User: What is the target, and what does its site look like?

Reply: It is an HK97 gp10 family phage protein from Alphaproteobacteria, possibly just one domain. The site spans helices, strands and loops, and is rich in arginine and lysine.

User: Here is the target: MGHLDKLKISRRVLATASARQKLETVEYRRQKLIANVEEQIELVRLAEQKKPLLLKRKRGHKIVSVRPRLWWKTEPDNLIYTQIRYNKIPLNIAGQGNSIEVGSLRKLPAVYRTVIKAIKAGELDNAIESAVKKSKV

And here is the starting minibinder: EEIIDYDDSEDNDILEIAEEMFYEFIEKEYKGDKEIIKEFYRREDEAYEYIEEQGIEDMDEMLELYLEFMEEFYEYLEERNQ

Predicted structure:
């Protein structure tokens, strides 16, 4: 074990500490949620076109195809409802519970765009923080 | 092709941030050195191929293996600068 081992240990600790510090910022969490909402908008577009519900994501320097979890579903009343999720946790939006009544697939993008505006305005910051606490490891 | 809800864990976020930080460092420091960039991609591919071959789905374990690749690549860079 020489000087290189000390250097490697410091770089490993620095990389994970820097990533964790960035992850815990309000702005990072907003941008992550916005990106995930935008993915759901793209999935709606694909669903309307009857195309496979696959998205492209980066893994390292390569692009892979993934099948993300859909946030919406058609309930027995034949209406579409959606959740807004941070990671695996549905957010409780304005005391309305975890599901938003949308009605039809074509109305989903407008609902999601409204959610994005709310995220940018900080209206979901407390809901996101609560979801992070529920998912603590 | 993996069909897992990739966005559902902050452990995955840590890995993605580490990947981006390391990639940005290599691109910034070694822009224009095609051999170093090619070796970076080759070794990164090998790390992910190993993860897939071993059936590793735990994000903490993936992160540890990615950090091993990172450390080995720094060793390569130091040897090359001799």
């Amino acid at each position: 074990m020489g000087h290189l081992d000390k250097l490697k240990i410091s770089r490993r600790v620095l990389a994970t500490a820097s990533a964790r510090q960035k992850l815990e910022t309000v702005e990072y969490r907003r941008q992550k949620l916005i990106a995930n909402v935008e993915e759901q908008i793209e999935l709606v577009r694909l669903a309307e076109q009857k195309k496979p519900l696959l998205l492209k994501r980066k893994r390292g320097h390569k692009i892979v195809s993934v099948r993300p979890r859909l946030w919406w579903k058609t309930e027995p009343d034949n209406l579409i409802y959606t959740q807004i999720r941070y990671n695996k946790i549905p957010l409780n939006i304005a005391g309305q519970g975890n599901s938003i009544e949308v009605g039809s697939l074509r109305k989903l993008p407008a609902v999601y765009r409204t959610v994005i505006k709310a995220i940018k305005a900080g209206e979901l910051d407390n809901a996101i923080e609560s979801a992070v606490k529920k998912s603590k490891v | 092709e993996e069909i897992i809800d990739y966005d559902d864990s902050e452990d995955n976020d840590i890995l993605e941030i580490a990947e981006e930080m390391f990639y940005e460092f290599i691109e910034k420091e070694y822009k224009g050195d095609k051999e170093i960039i090619k070796e970076f991609y080759r070794r990164e591919d090998e790390a992910y191929e190993y993860i897939e071959e071993q059936g590793i789905e735990d994000m903490d374990e993936m992160l540890e293996l990615y950090l091993e690749f990172m450390e080995e690549f720094y060793e390569y860079l130091e040897e090359r600068n001799q």

How do we judge mutations to the binder?

Reply: Each mutant is compared with the parent sequence, the best design so far. All structures and binding outcomes are computer predictions, not measurements.

User: In the binder, Glu10 touches target Leu23 and forms a salt bridge with Arg29, Leu63 grazes target Thr16, and Met70 grazes target Arg11, Arg12 and Ala15. Is E10Q+L63M+M70L worse at binding?

Reply: Yes, it is predicted to be worse, and it has no reliable pose. Losing Glu10's charge may matter, but the three effects cannot be separated.

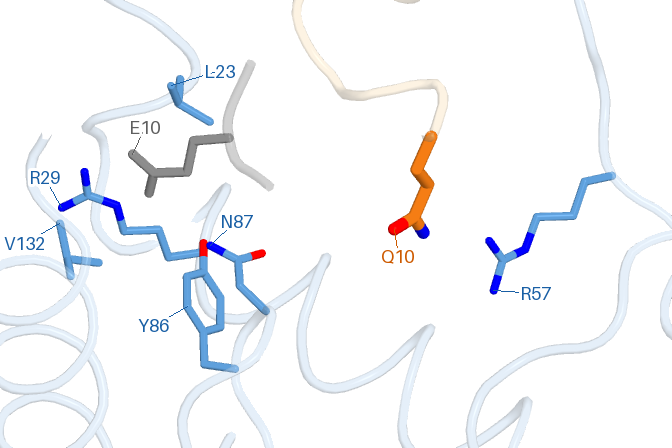
E10Q is overlaid on the parent's pose near target Leu23 and Arg29, with the old side chain gray, the new one orange and target residues blue. Dashes in these pictures mark polar contacts in a single prediction; only those that persist from model to model count as bonds in the text.

User: Binder Glu78 only brushes target Arg11. Is binding lost with E78M?

Reply: Yes, predicted binding declines, and the binder cannot be placed with confidence. So faint a contact does little to explain that.

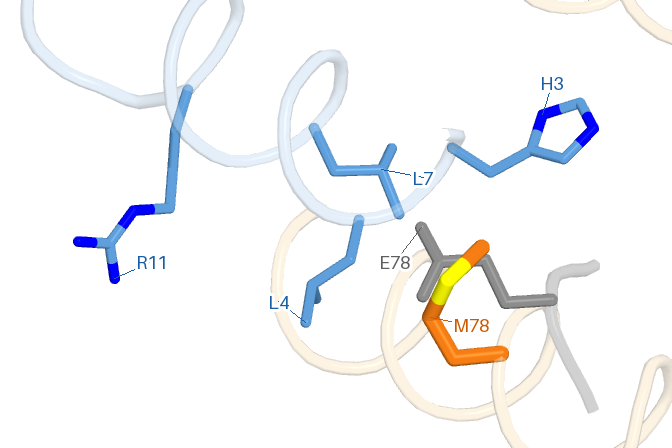
E78M is shown with target His3, Leu4, Leu7 and Arg11.

User: Binder Ile17 rests against target Ala19, Leu23 and Tyr28, Ser9 skims target Lys32 and Asn87, and Lys38 has no stable contact. How does S9N+I17E+K38E compare?

Reply: It is expected to bind worse, with its pose uncertain. A charge placed against a hydrophobic patch makes I17E the likeliest cause, though it is not tested alone.

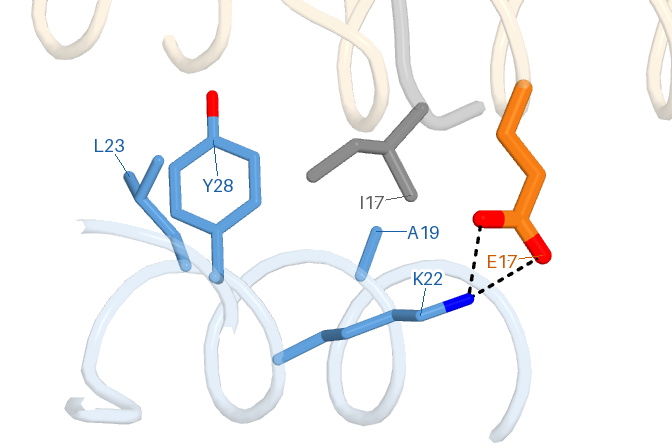
I17E is shown with target Ala19, Lys22, Leu23 and Tyr28.

User: Binder Glu68 just reaches target Arg12. Is the E68G mutant a weaker binder?

Reply: No, it is predicted to be equivalent, so the parent sequence stays. Gly68 still grazes Arg12, and binder Glu64 adds a backbone hydrogen bond to that arginine. The Glu68 side chain seems dispensable.

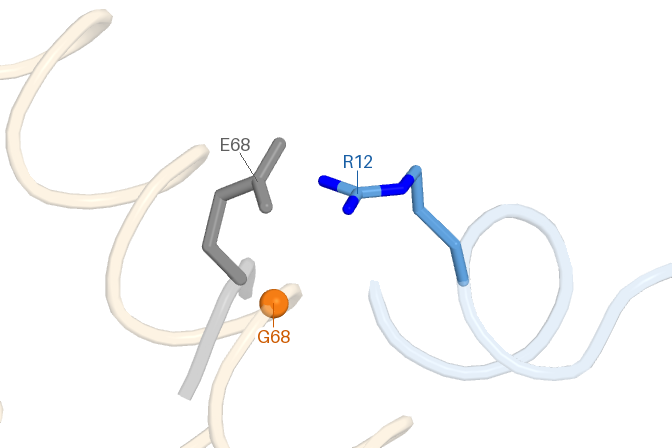
E68G is shown beside target Arg12.

User: Binder Met70 lightly touches target Arg11, Arg12 and Ala15, and Glu78 brushes Arg11. Does M70E+E78M cost binding?

Reply: No, predicted binding is preserved, and the parent stays. Neither new residue holds a contact, and salt bridges to target Arg59 and Arg29 disappear. The contacts do not explain why E78M is tolerated here but not alone.

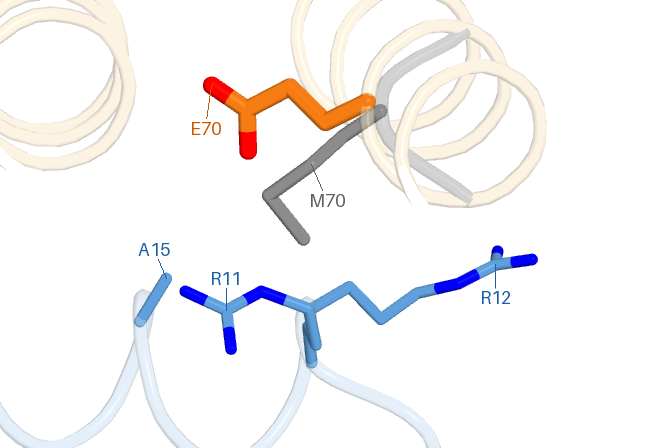
M70E is shown with target Arg11, Arg12 and Ala15.

User: Binder Glu19 grazes target Gly60. How does binding compare after E19L?

Reply: It is modelled as comparable, so E19L is not kept. Leu19 settles against Gly60 and binder Glu16 engages target Arg59 and Gly60, but the binder's Glu2 and Glu10 lose their salt bridges. Gains and losses may cancel.

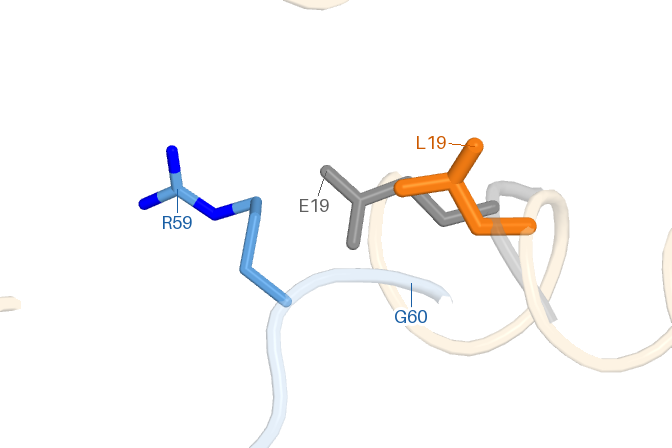
E19L is shown with target Arg59 and Gly60.

User: Binder Tyr41 lies against target His61. Is Y41K worse at binding?

Reply: No, it is predicted to be better, and it becomes the parent sequence. Lys41 still lies against His61, so this contact apparently needs no aromatic ring. Binder Met21 also reaches target Lys22, while Glu10 loses its bridge to target Arg29. The source of the gain is unclear.

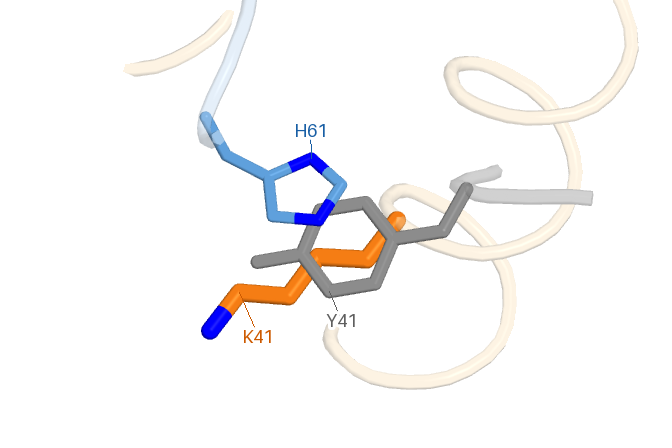
Y41K is shown beside target His61.

User: Binder Met59 has no lasting contact with the target. Is binding lost with M59Y?

Reply: No, predicted binding improves, and M59Y is carried forward. Tyr59 only grazes target Arg59, but binder Asn12 now hydrogen-bonds to that arginine and Leu15 leans on it, although Ile4 lets go. The tyrosine may help indirectly, by organizing its neighbors.

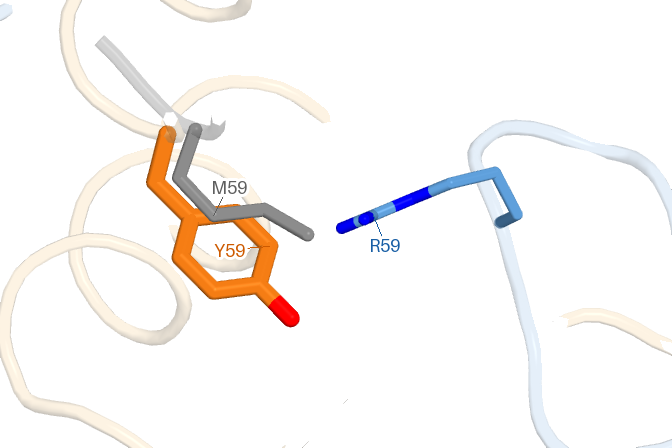
M59Y is shown beside target Arg59.

User: Binder Ile14 contacts target Arg20 and Leu23, Met21 contacts target Ser18 and Lys22, and Glu68 brushes target Arg12. How does I14L+M21L+E68D fare?

Reply: It is predicted to bind better, and all three mutations join the parent. Leu14 sits against Ala19 and Arg20, Leu21 keeps Ser18, and Asp68 forms a salt bridge with Arg12. Binder Glu71 also pairs with Arg12, and Glu20 with Lys22, while some contacts with target Arg59 fade. Better charge pairing may help, but no single mutation can be credited.

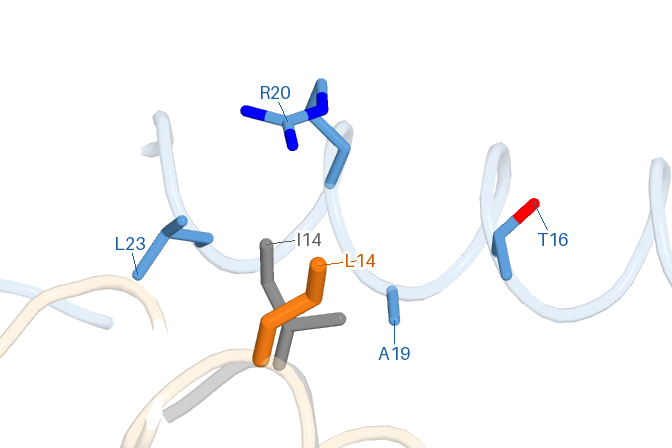
I14L is shown with target Thr16, Ala19, Arg20 and Leu23.

User: Neither Lys38 nor Glu57 of the binder holds a target contact. Is K38E+E57K a weaker binder?

Reply: No, it is computed to be stronger and becomes the parent. Neither new residue makes a stable contact, but binder Asp13 gains a hydrogen bond to target Asn87, and Leu15 and Glu19 press against target Arg59. Net charge is unchanged, so its redistribution may be what helps.

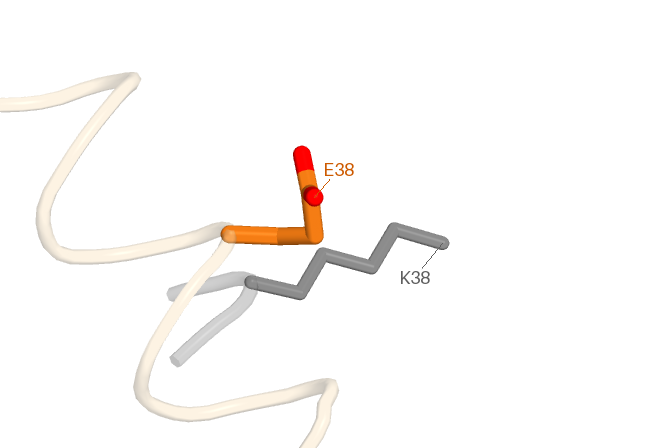
K38E is shown, with no target residue close enough to draw.

User: Binder Asp45 rests on target Lys62, and Tyr74 on target Arg11. Is binding lost with D45I+Y74Q?

Reply: Yes, predicted binding falls sharply. Ile45 loses Lys62, while Gln74 still touches Arg11. Elsewhere, links to target Arg57, Arg59 and Val66 give way to others. Removing an acid beside a lysine could hurt, as could removing a broad ring from an arginine.

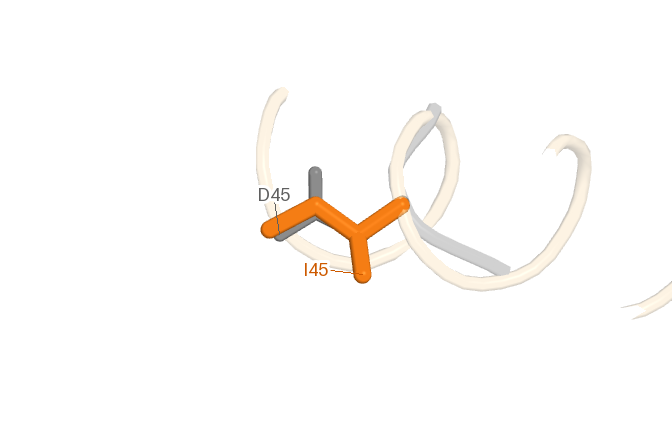
D45I is shown with the old binder overlaid on the new pose and no target residue close enough to draw.

User: Binder Glu44 sits against target Gly60 and hydrogen-bonds to both the backbone and side chain of His61. How does E44H compare?

Reply: It is predicted to bind far worse. His44 hardly reaches His61, both hydrogen bonds vanish, and contacts with target Arg57, Arg59 and Asn87 go too. The carboxylate probably anchors this loop in a way histidine cannot.

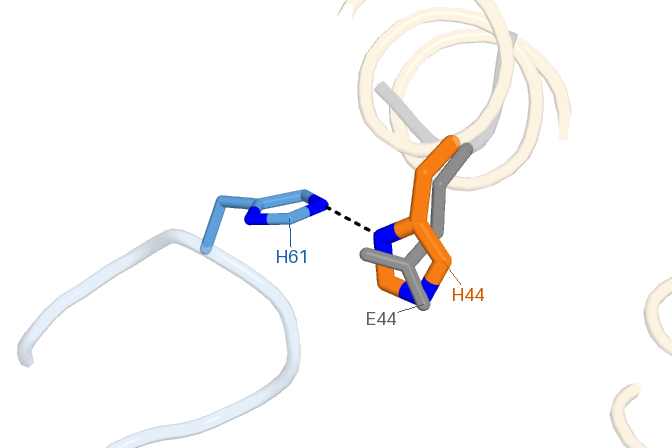
E44H is shown beside target His61, with the old binder overlaid on the new pose.

User: Binder Glu16 forms a salt bridge with target Arg59. Is E16T worse at binding?

Reply: Yes, the prediction is worse. Thr16 holds no contact, and binder Asn12 also loses its hydrogen bond to Arg59. Threonine is neutral and probably too short to replace the glutamate.

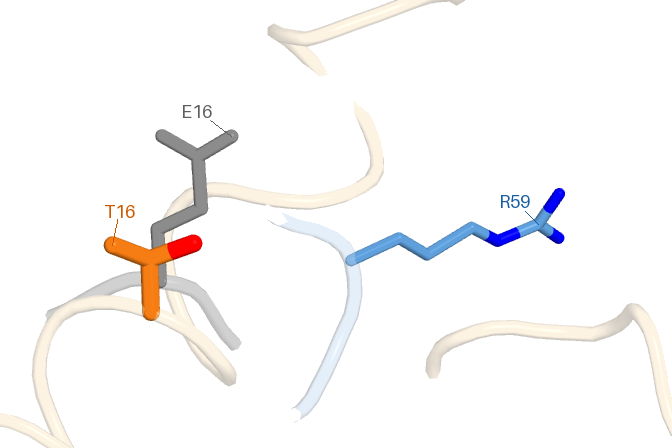
E16T is shown beside target Arg59.

User: Binder Ile17 now nestles among target Ala19, Lys22, Leu23 and Tyr28. Does I17V cost binding?

Reply: Yes, modelled binding declines. Val17 keeps the other contacts but misses Leu23, as does binder Asp13. Together with the glutamate mutant, this suggests the patch needs a hydrophobic side chain with isoleucine's reach.

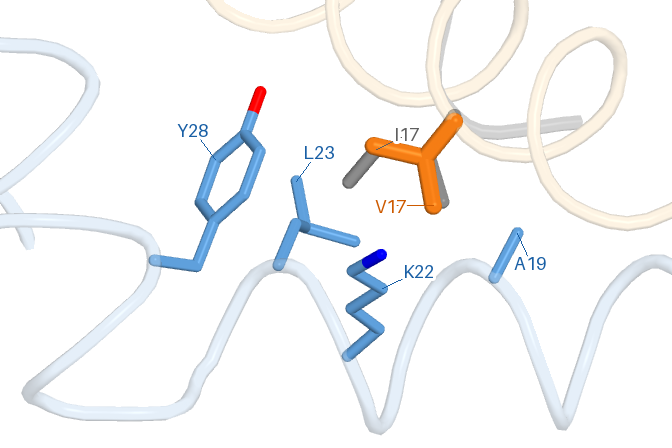
I17V is shown with target Ala19, Lys22, Leu23 and Tyr28.

User: Binder Leu67 lies along target Arg12, and Tyr74 along target Arg11. How does binding compare after L67W+Y74D?

Reply: It is expected to be much worse. Trp67 contacts Arg12 and adds target Ala15, but Asp74 scarcely touches Arg11 despite its opposite charge. Losing the ring may be responsible, or the bulky tryptophan may shift the helix.

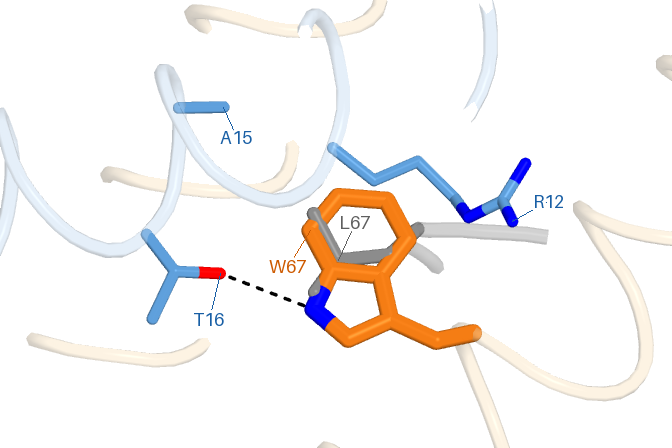
L67W is shown with target Arg12, Ala15 and Thr16.

User: Binder Glu64 pairs with target Arg12, and Tyr74 rests on target Arg11. Is the E64D+Y74E mutant worse at binding?

Reply: Yes, it is predicted to be far worse, with no dependable pose. Aspartate may be too short at position 64. Every mutant lacking Tyr74 fares very poorly, which points to the ring, although each also carries a second mutation.

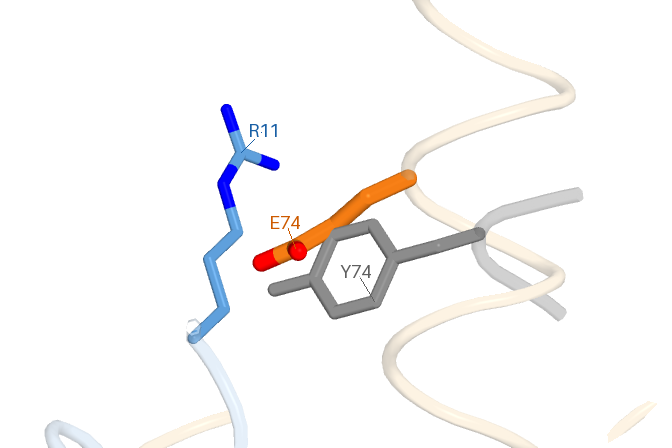
Y74E is shown beside target Arg11.

User: Which design is best overall?

Reply: The one carrying I14L+M21L+K38E+Y41K+E57K+M59Y+E68D, which has a confidently modelled interface and is predicted to bind far better than the start: EEIIDYDDSEDNDLLEIAEELFYEFIEKEYKGDKEIIEEFKRREDEAYEYIEEQGIKDYDEMLELYLDFMEEFYEYLEERNQ

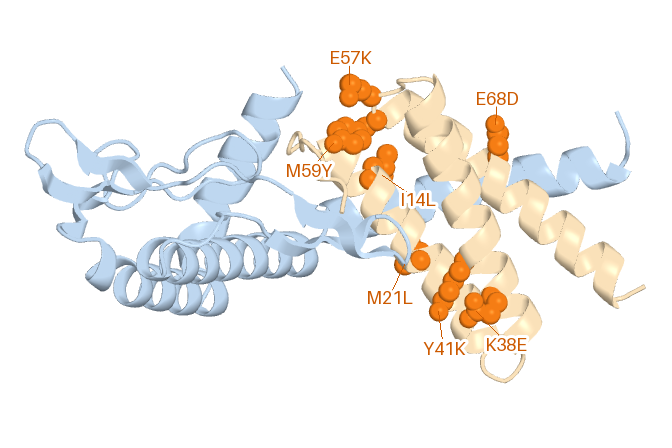
The final complex is shown with the target pale blue, the binder pale orange and side chains that differ from the start as orange spheres.

User: What does this target want from a binder?

Reply: The predictions favor acids that meet its basic and polar groups, together with well-fitted nonpolar contacts. Single mutations give the clearest evidence for binder Glu44 bonding to target His61, Glu16 pairing with target Arg59, and Ile17 filling the patch around target Leu23. They also favor lysine at binder position 41 and tyrosine at 59.

With less direct support, they favor Tyr74 against target Arg11, and Glu64, Asp68 and Glu71 around target Arg12. In the final model, binder Leu14 and Leu21 extend the packing along the target's helix, and Ile4 pairs through its backbone with target Ser65.

The predictions argue against shortening or charging Ile17, or giving up the carboxylates at 16 and 44. Trading Tyr74 for an acid or amide also looks risky: even beside an arginine, opposite charge may be no substitute for shape.